Side-chain changes in an antibody Fv against a phage tail assembly protein

The starting design is an antibody Fv modelled against a mostly helical patch of a phage tail assembly protein, whose sequence here may be just one domain. All structures and outcomes below come from computation, and none has been checked at the bench.

Target: METIKLFQPITVANSTYETLNLRRPKVRDRLAVERMKKTDAEKEITMIANLAEVSTDVIEELDLADYAKVQKVLQDFLEPGPATLD

Starting design: VH: QITLKESGPTLVKPTQTLTLTCTVSGFSLTPSFVNWIRQPPGKALEWLGVILLYDIVAYNAAFMSRLTITKDNSKNQVVLTMNNMDPVDTATYYCARTHYNTSSFFFDYWGQGTLVTVSS VL: DIQMTQSPSSLSASVGDRVTITCKASQDIDDLLAWYQQKPGKAPKLLIYDATKRFTGVPDRFSGSGYGTDFTFTISSLQPEDIATYFCQQAIIFHLTFGQGTKLEIK

Co-folded model of the target and the binder:
Amino acid sequence: METIKLFQPITVANSTYETLNLRRPKVRDRLAVERMKKTDAEKEITMIANLAEVSTDVIEELDLADYAKVQKVLQDFLEPGPATLD
Amino acid sequence: QITLKESGPTLVKPTQTLTLTCTVSGFSLTPSFVNWIRQPPGKALEWLGVILLYDIVAYNAAFMSRLTITKDNSKNQVVLTMNNMDPVDTATYYCARTHYNTSSFFFDYWGQGTLVTVSS
Amino acid sequence: DIQMTQSPSSLSASVGDRVTITCKASQDIDDLLAWYQQKPGKAPKLLIYDATKRFTGVPDRFSGSGYGTDFTFTISSLQPEDIATYFCQQAIIFHLTFGQGTKLEIK
Repeated sequence: METIKLFQPITVANSTYETLNLRRPKVRDRLAVERMKKTDAEKEITMIANLAEVSTDVIEELDLADYAKVQKVLQDFLEPGPATLD
Repeated sequence: QITLKESGPTLVKPTQTLTLTCTVSGFSLTPSFVNWIRQPPGKALEWLGVILLYDIVAYNAAFMSRLTITKDNSKNQVVLTMNNMDPVDTATYYCARTHYNTSSFFFDYWGQGTLVTVSS
Repeated sequence: DIQMTQSPSSLSASVGDRVTITCKASQDIDDLLAWYQQKPGKAPKLLIYDATKRFTGVPDRFSGSGYGTDFTFTISSLQPEDIATYFCQQAIIFHLTFGQGTKLEIK
């Protein structure tokens, strides 16, 4: 599980989020969104919401820089280790 | 070897649309982000936008109404389209990489840049 | 937006001198600041990221420090090939912004 600090905290449904806690994805997480009749961006948002155990509204309200940080964490789960700054 | 290279039309007329293609090699567009940055002659660098995964784009608000960034992962290309060009848009245009394995948005590798001149 | 202000706008120094450039952010950016070198007619090159970390292949005479709003870039012993313009960049939020640059010349 990875904790992501938000540069821009958000409030959704009277709950304030300053962090997101993402669990590592399982095959079932990919299957849950793969067959949806939605865009790839919407599928990613749904998967992230499931991994963070929040509503999709929370993910949709993120600042784009914070969303980009979430994308980086998800990619690090999938391709850990050898990625370095050359 | 990591490389980025901007295509060049080097001259456009006012009101015309600019299209620039950044071709990348040595890394994948899937995990890494590509930014567009410009530099007017003798002036500071100006960030235009970044394309994230799944075609999500963050734009500089000053250009948002006339700027589009897209990508084609299979061709290793990121495309900038800027409508309604004006002489003040004359600048060197760069594409630059933000690596996915960092917590911040710095530019580790840059293209050589392409001069875009907007004049009658 | 976060404004980045560099100081000085230009400077001249001799080979072997210690050179210091400062960068001030209009709000707290933690240590998420980068420094670039740009030679005339060339693209910028990354020197320092996250305020203090040297990028791969960058000589150790280049260093950075700072946290919050006030940042310093140092060349410990200026070399002839260090003639360039140097820029800082906040790397924390979109719209990513750059300092106006510091032009470094050799006396």

Numbering runs sequentially along each chain, with no antibody scheme. The Fv sits across the target helix running from L64 to D76. Light-chain F94 and heavy-chain F33, L52, A58 and F105 cover the face formed by target L64, A65, A68 and K72. The CDR-H3 backbone hydrogen-bonds to target K72, and the backbone of heavy-chain L53 to target Q71. On one flank, heavy-chain Y54 and I56 reach a second helix around target A41. On the other, light-chain L32, I92 and I93 gather around F7 in a target loop.

1. The first change is light-chain F94L in CDR-L3, where the phenylalanine rests on target L64, A65 and A68. It leaves the Fv a far weaker predicted binder than the start. The mutant cannot be placed reliably on the target, so there are no new contacts to read. Small alanines leave a helix face fairly flat, and a ring probably covers it better than leucine does.

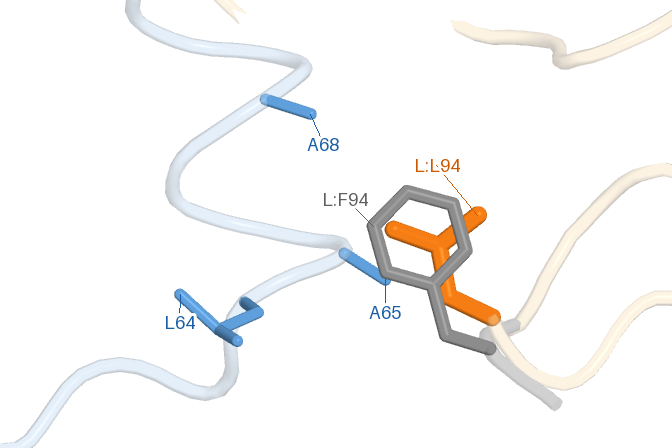
Light-chain F94L beside target L64, A65 and A68, with the old side chain gray, the new one orange and target residues blue. These views use one predicted model apiece and draw its polar contacts as dashes; a bond that most other predictions lack is treated as absent in the text.

2. This mutant combines heavy-chain P31R in CDR-H1 with heavy-chain Y100I in CDR-H3. The proline only grazes target Q75, while the tyrosine lies against it. What follows for predicted binding is enhancement, and the pair becomes the running best. Heavy-chain R31 hydrogen-bonds to target Q75 and the E79 backbone, and forms a salt bridge with E79. Heavy-chain I100 contacts target K72 and Q75, although heavy-chain S104 loses its backbone hydrogen bond to K72. Either the new polar contacts or the new packing could account for the gain.

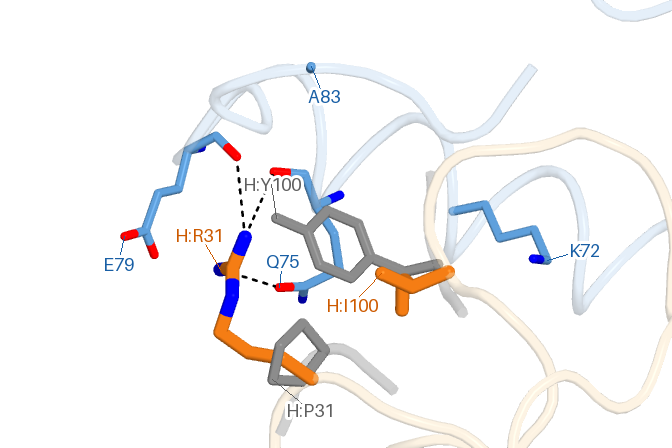
Heavy-chain P31R and Y100I with target K72, Q75, E79 and A83.

3. Heavy-chain F33T in CDR-H1 comes with light-chain Y49W in the framework. F33 lies on target A68 and K72, while Y49 touches target L85 and hydrogen-bonds to its backbone. Binding-wise, the mutant is predicted to be severely impaired, and no dependable complex emerges. Threonine may be too short to cover the helix, but the bulkier tryptophan could also be responsible.

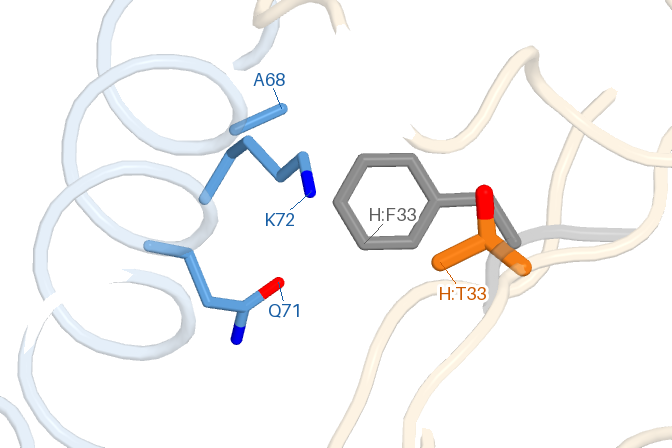
Heavy-chain F33T with target A68, Q71 and K72.

4. Heavy-chain F105L replaces a CDR-H3 ring that spans target A65, A68 and K72. Predicted affinity decreases relative to the running best. Leucine keeps only the A65 contact, and among other shifts heavy-chain H99 loses its backbone hydrogen bond to target K72. The smaller side chain seems unable to bridge successive turns of the helix.

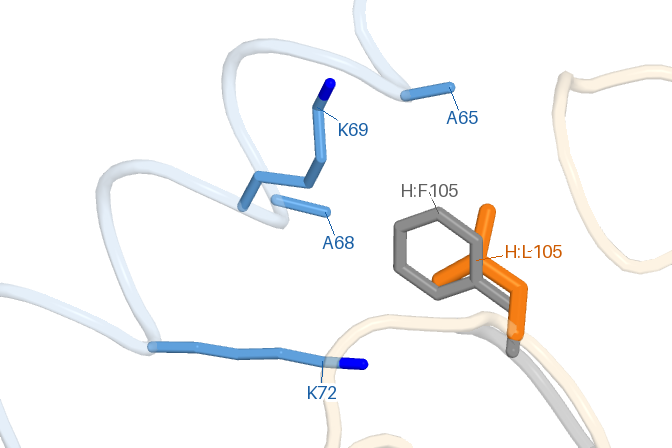
Heavy-chain F105L with target A65, A68, K69 and K72.

5. Heavy-chain I100Q and F105W alter CDR-H3 together. The isoleucine touches target K72 and Q75, and the phenylalanine touches A65, A68 and K72. The pair leaves a much weaker binder in the prediction, with no trustworthy placement. Tryptophan might crowd the helix, or glutamine might give up useful nonpolar contact, and this mutant cannot separate the two.

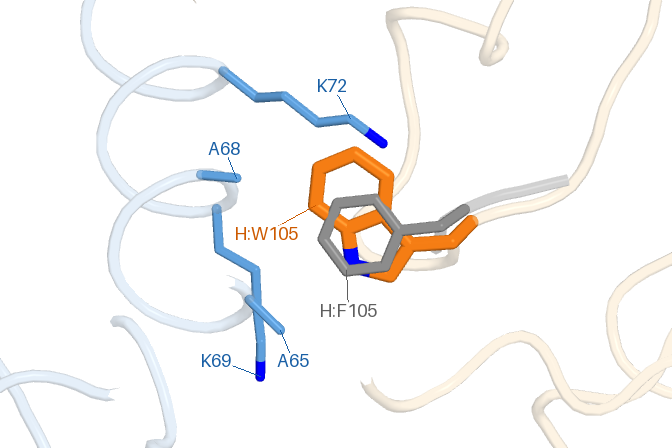
Heavy-chain F105W with target A65, A68, K69 and K72.

6. The Fv is changed by heavy-chain F105I alone, again replacing the ring over target A65, A68 and K72. What follows for computed binding is a large impairment, and the model settles on no convincing arrangement. Hydrophobicity alone is apparently insufficient here. Isoleucine branches close to the backbone, which may fit this spot even less well than leucine.

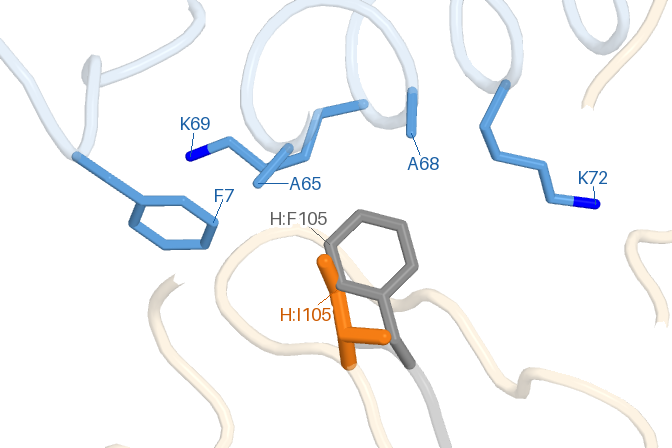
Heavy-chain F105I with target F7, A65, A68, K69 and K72.

7. Heavy-chain V57M lengthens a CDR-H2 residue that only brushes target L64. In binding terms, the mutant is modelled as impaired. Methionine has just as little contact with L64, and heavy-chain S104 regains its backbone hydrogen bond to target K72. The contacts do not explain the loss.

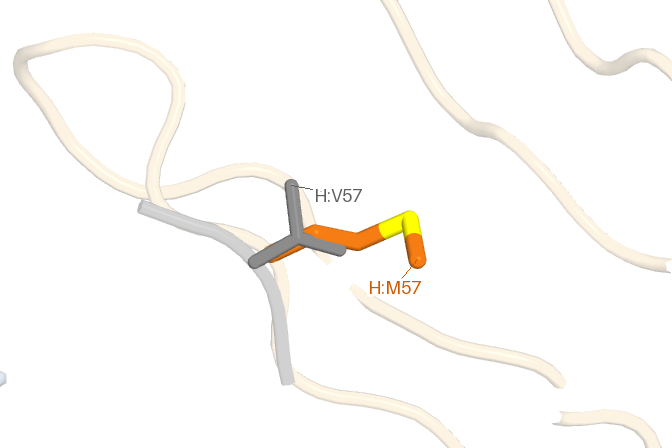
Heavy-chain V57M, with no target residue near enough to draw.

8. Heavy-chain S104R puts a long, positive side chain in CDR-H3, where the serine makes only marginal contact with target K72 in the running best. Expected affinity falls sharply, and the bound arrangement becomes uncertain. Arginine could disturb the loop's shape or bring unfavorable charge close to that lysine.

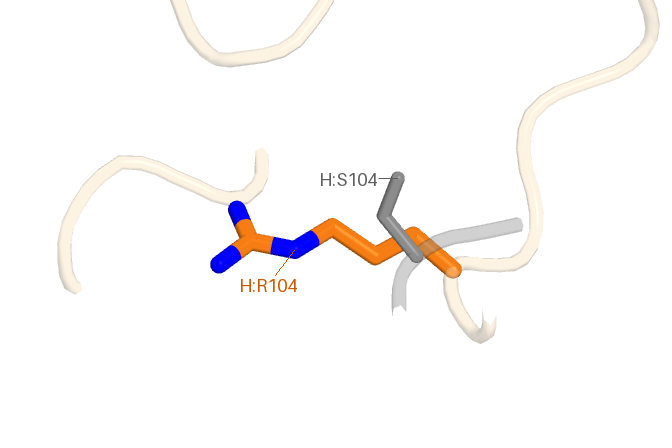
Heavy-chain S104R, with no target residue within drawing range.

9. Heavy-chain A58I enlarges a CDR-H2 residue whose methyl group meets target L64. The change leaves a far weaker predicted binder, for which no reliable complex is found. A plausible reading is that alanine already fills the available space, so extra bulk pushes the surfaces apart.

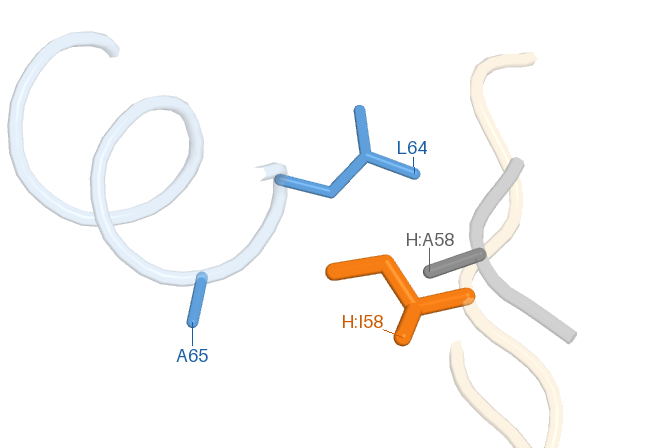
Heavy-chain A58I with target L64 and A65.

10. Heavy-chain F33W widens the CDR-H1 ring lying on target A68 and K72. The predicted consequence for binding is impairment. Tryptophan keeps both contacts, but heavy-chain F105 no longer lies against K72. The larger ring may be accommodated at the expense of its neighbor's packing.

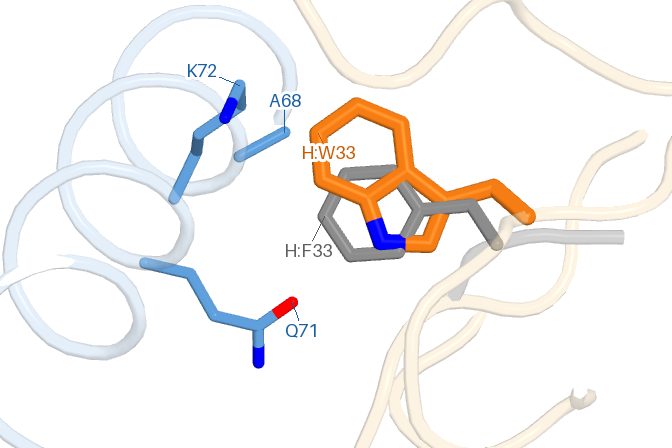
Heavy-chain F33W with target A68, Q71 and K72.

11. Heavy-chain F105Y adds a hydroxyl to the ring covering target A65, A68 and K72. Binding-wise, this mutant is predicted to be impaired. Tyrosine retains that packing and adds hydrogen bonds to the backbone of target A65 and K69. Backbone groups in a helix usually have partners already, so the new bonds may not repay the cost of taking the hydroxyl out of water.

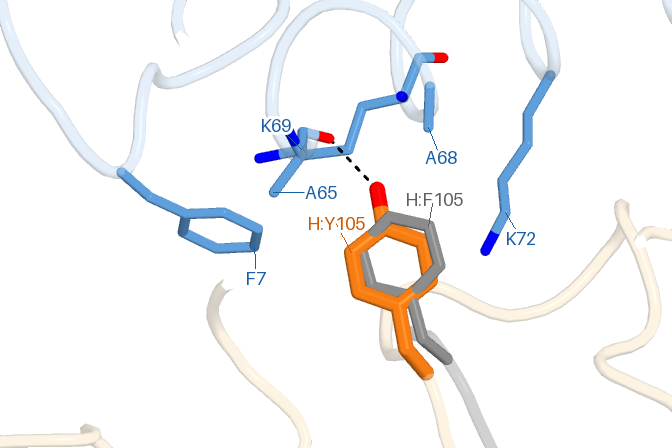
Heavy-chain F105Y with target F7, A65, A68, K69 and K72.

12. Heavy-chain Y54S removes the CDR-H2 ring that leans on target D40, A41 and E44. Computed affinity drops below that of the running best. Serine hydrogen-bonds to target E44 and Q71, but the ring's packing is gone. Even on this acidic patch, broad surface contact seems to be worth more than the added polar bonds.

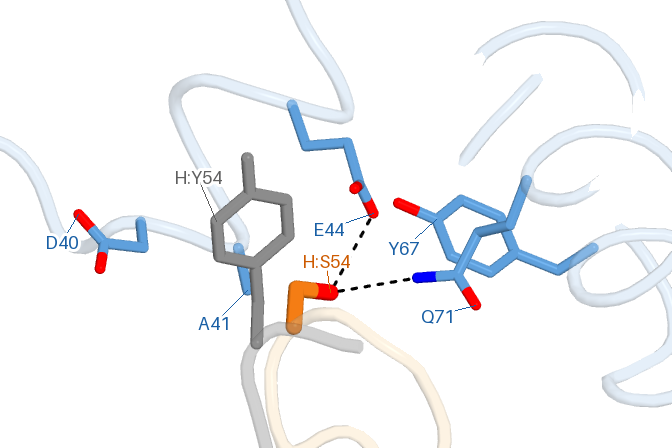
Heavy-chain Y54S with target D40, A41, E44, Y67 and Q71.

13. Heavy-chain R31W replaces the CDR-H1 arginine that hydrogen-bonds to target Q75 and pairs with E79. It leaves an about equally good predicted binder, so arginine stays. Tryptophan lies against both target residues, and its backbone hydrogen-bonds to Q75. Packing may make up for the lost salt bridge, which suggests that positive charge is optional here.

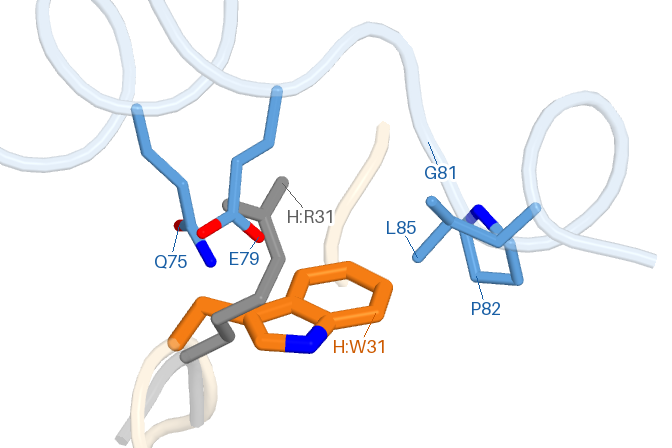
Heavy-chain R31W with target Q75, E79, G81, P82 and L85.

14. The Fv is changed by heavy-chain T98W, at a CDR-H3 position that scarcely reaches target K72. What follows in the model is weaker binding. Tryptophan gains contact with target A68, but heavy-chain F33, A58 and I100 lose theirs with target A68, L64 and Q75, respectively. The big ring probably competes for surface that is already covered.

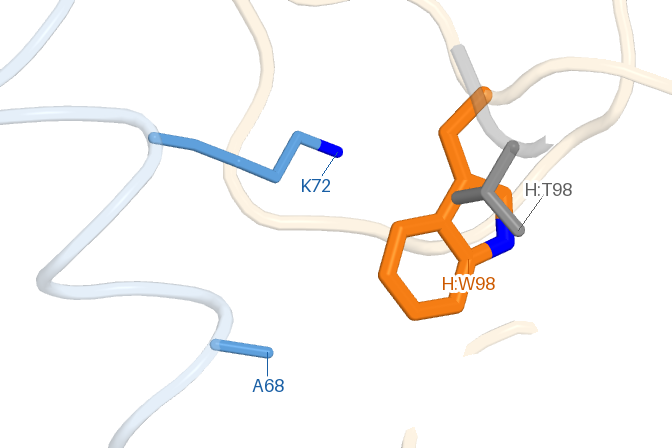
Heavy-chain T98W with target A68 and K72.

15. Light-chain K53R swaps one positive residue for another in CDR-L2, where the lysine has no consistent contact with the target. Predicted binding is essentially unchanged, and the change is not carried forward. Arginine finds no lasting partner either, as one might expect of a conservative swap outside the main interface.

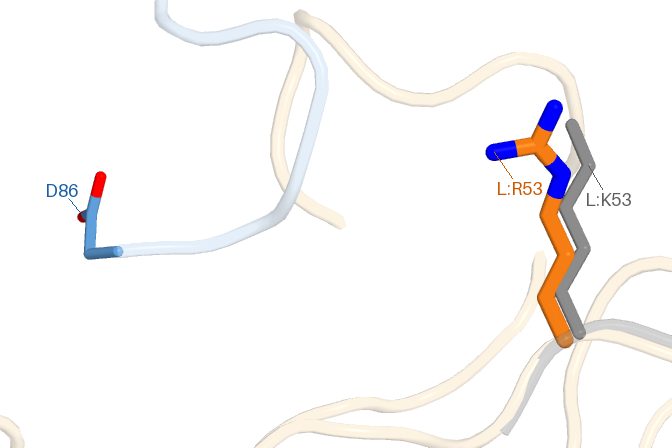
Light-chain K53R with target D86.

16. Light-chain I93T puts a smaller, more polar residue in CDR-L3, where the isoleucine touches target F7. Predicted affinity increases greatly, and this mutant becomes the running best. Threonine still touches F7, heavy-chain S104 recovers its backbone hydrogen bond to target K72, and light-chain Y49 loses its packing against target L85. That same hydrogen bond also returns in several poorer mutants, so the contacts do not explain a gain this large. Threonine may simply suit a partly exposed position better.

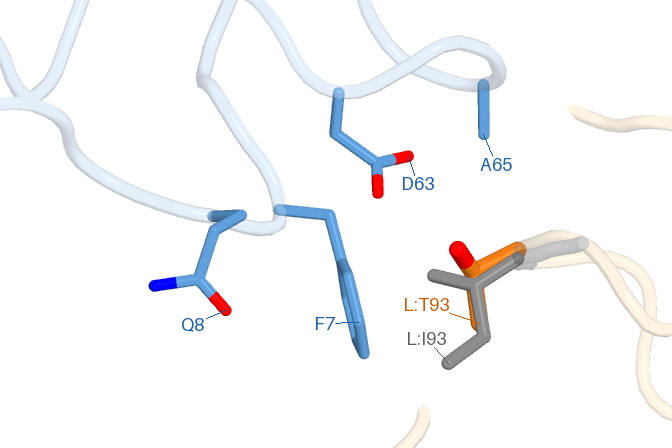
Light-chain I93T with target F7, Q8, D63 and A65.

17. Light-chain F94Y adds a hydroxyl to the CDR-L3 ring over target L64, A65 and A68. It leaves a binder predicted to be about as good as the running best, so phenylalanine is kept. Tyrosine covers the same residues. Taken with the leucine mutant, this suggests that the ring is what matters and that this position has room for a hydroxyl.

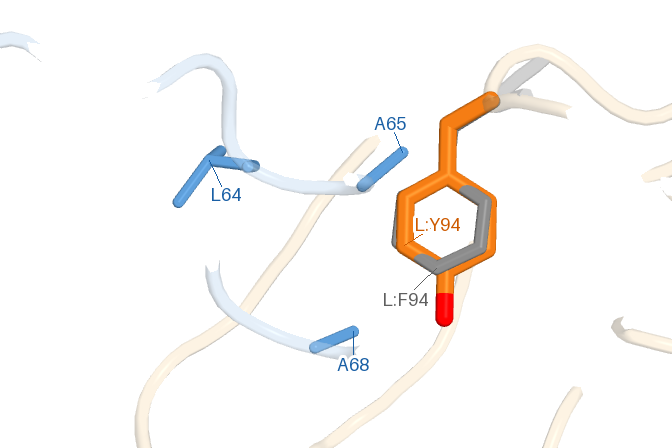
Light-chain F94Y with target L64, A65 and A68.

18. Heavy-chain I100M changes a CDR-H3 residue that, in the current running best, only skims target K72. What follows for predicted binding is enhancement, and the change is kept. Methionine settles against K72, and heavy-chain R31 gains packing against target Q75. A flexible, unbranched side chain probably follows the nonpolar stem of the lysine more easily than isoleucine does.

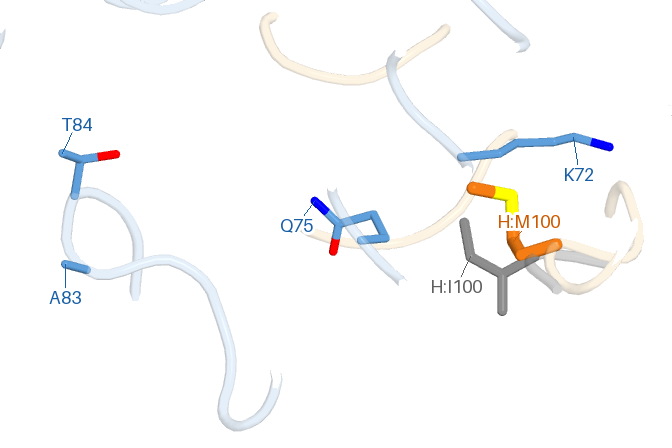
Heavy-chain I100M with target K72, Q75, A83 and T84.

The best design overall carries heavy-chain P31R and Y100M, the latter by way of isoleucine, together with light-chain I93T. It is predicted to bind far better than the start, and its interface is modelled with confidence.

Final design: VH: QITLKESGPTLVKPTQTLTLTCTVSGFSLTRSFVNWIRQPPGKALEWLGVILLYDIVAYNAAFMSRLTITKDNSKNQVVLTMNNMDPVDTATYYCARTHMNTSSFFFDYWGQGTLVTVSS VL: DIQMTQSPSSLSASVGDRVTITCKASQDIDDLLAWYQQKPGKAPKLLIYDATKRFTGVPDRFSGSGYGTDFTFTISSLQPEDIATYFCQQAITFHLTFGQGTKLEIK

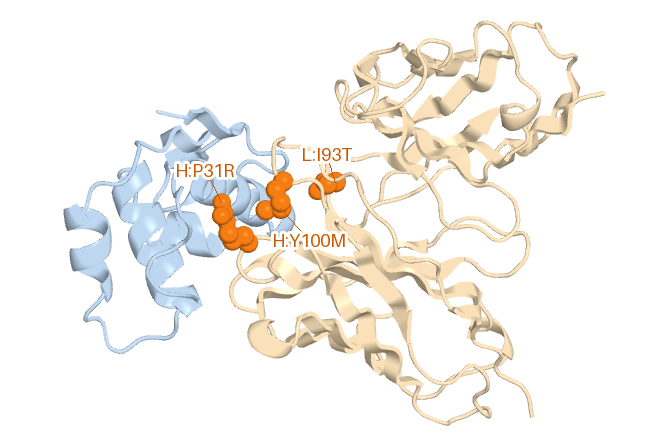
The whole final complex, with the target pale blue, the binder pale orange and the side chains that differ from the start as orange spheres.

So what does this target want? The predictions favor well-fitted aromatic rings over the helix face around target A65 and A68: phenylalanine at heavy-chain 33 and 105, and phenylalanine or tyrosine at light-chain 94. They also favor keeping the ring of heavy-chain Y54 against the second helix. In the best design, target K72 is held by backbone hydrogen bonds from heavy-chain H99, T102 and S104, with methionine at heavy-chain 100 alongside it.

The edges look more permissive. Threonine is preferred to isoleucine at light-chain 93, beside target F7. Arginine and tryptophan do similarly at heavy-chain 31, and in the final model the arginine rests on target Q75 without its earlier salt bridge. That model also pairs light-chain D30 with target K5, although no mutant tests this contact.

The predictions argue against adding bulk at heavy-chain 33, 57, 58, 98 and 104, replacing the central rings with aliphatic side chains, and adding a hydroxyl at heavy-chain 105. On this surface they favor a close fit over extra hydrogen bonds.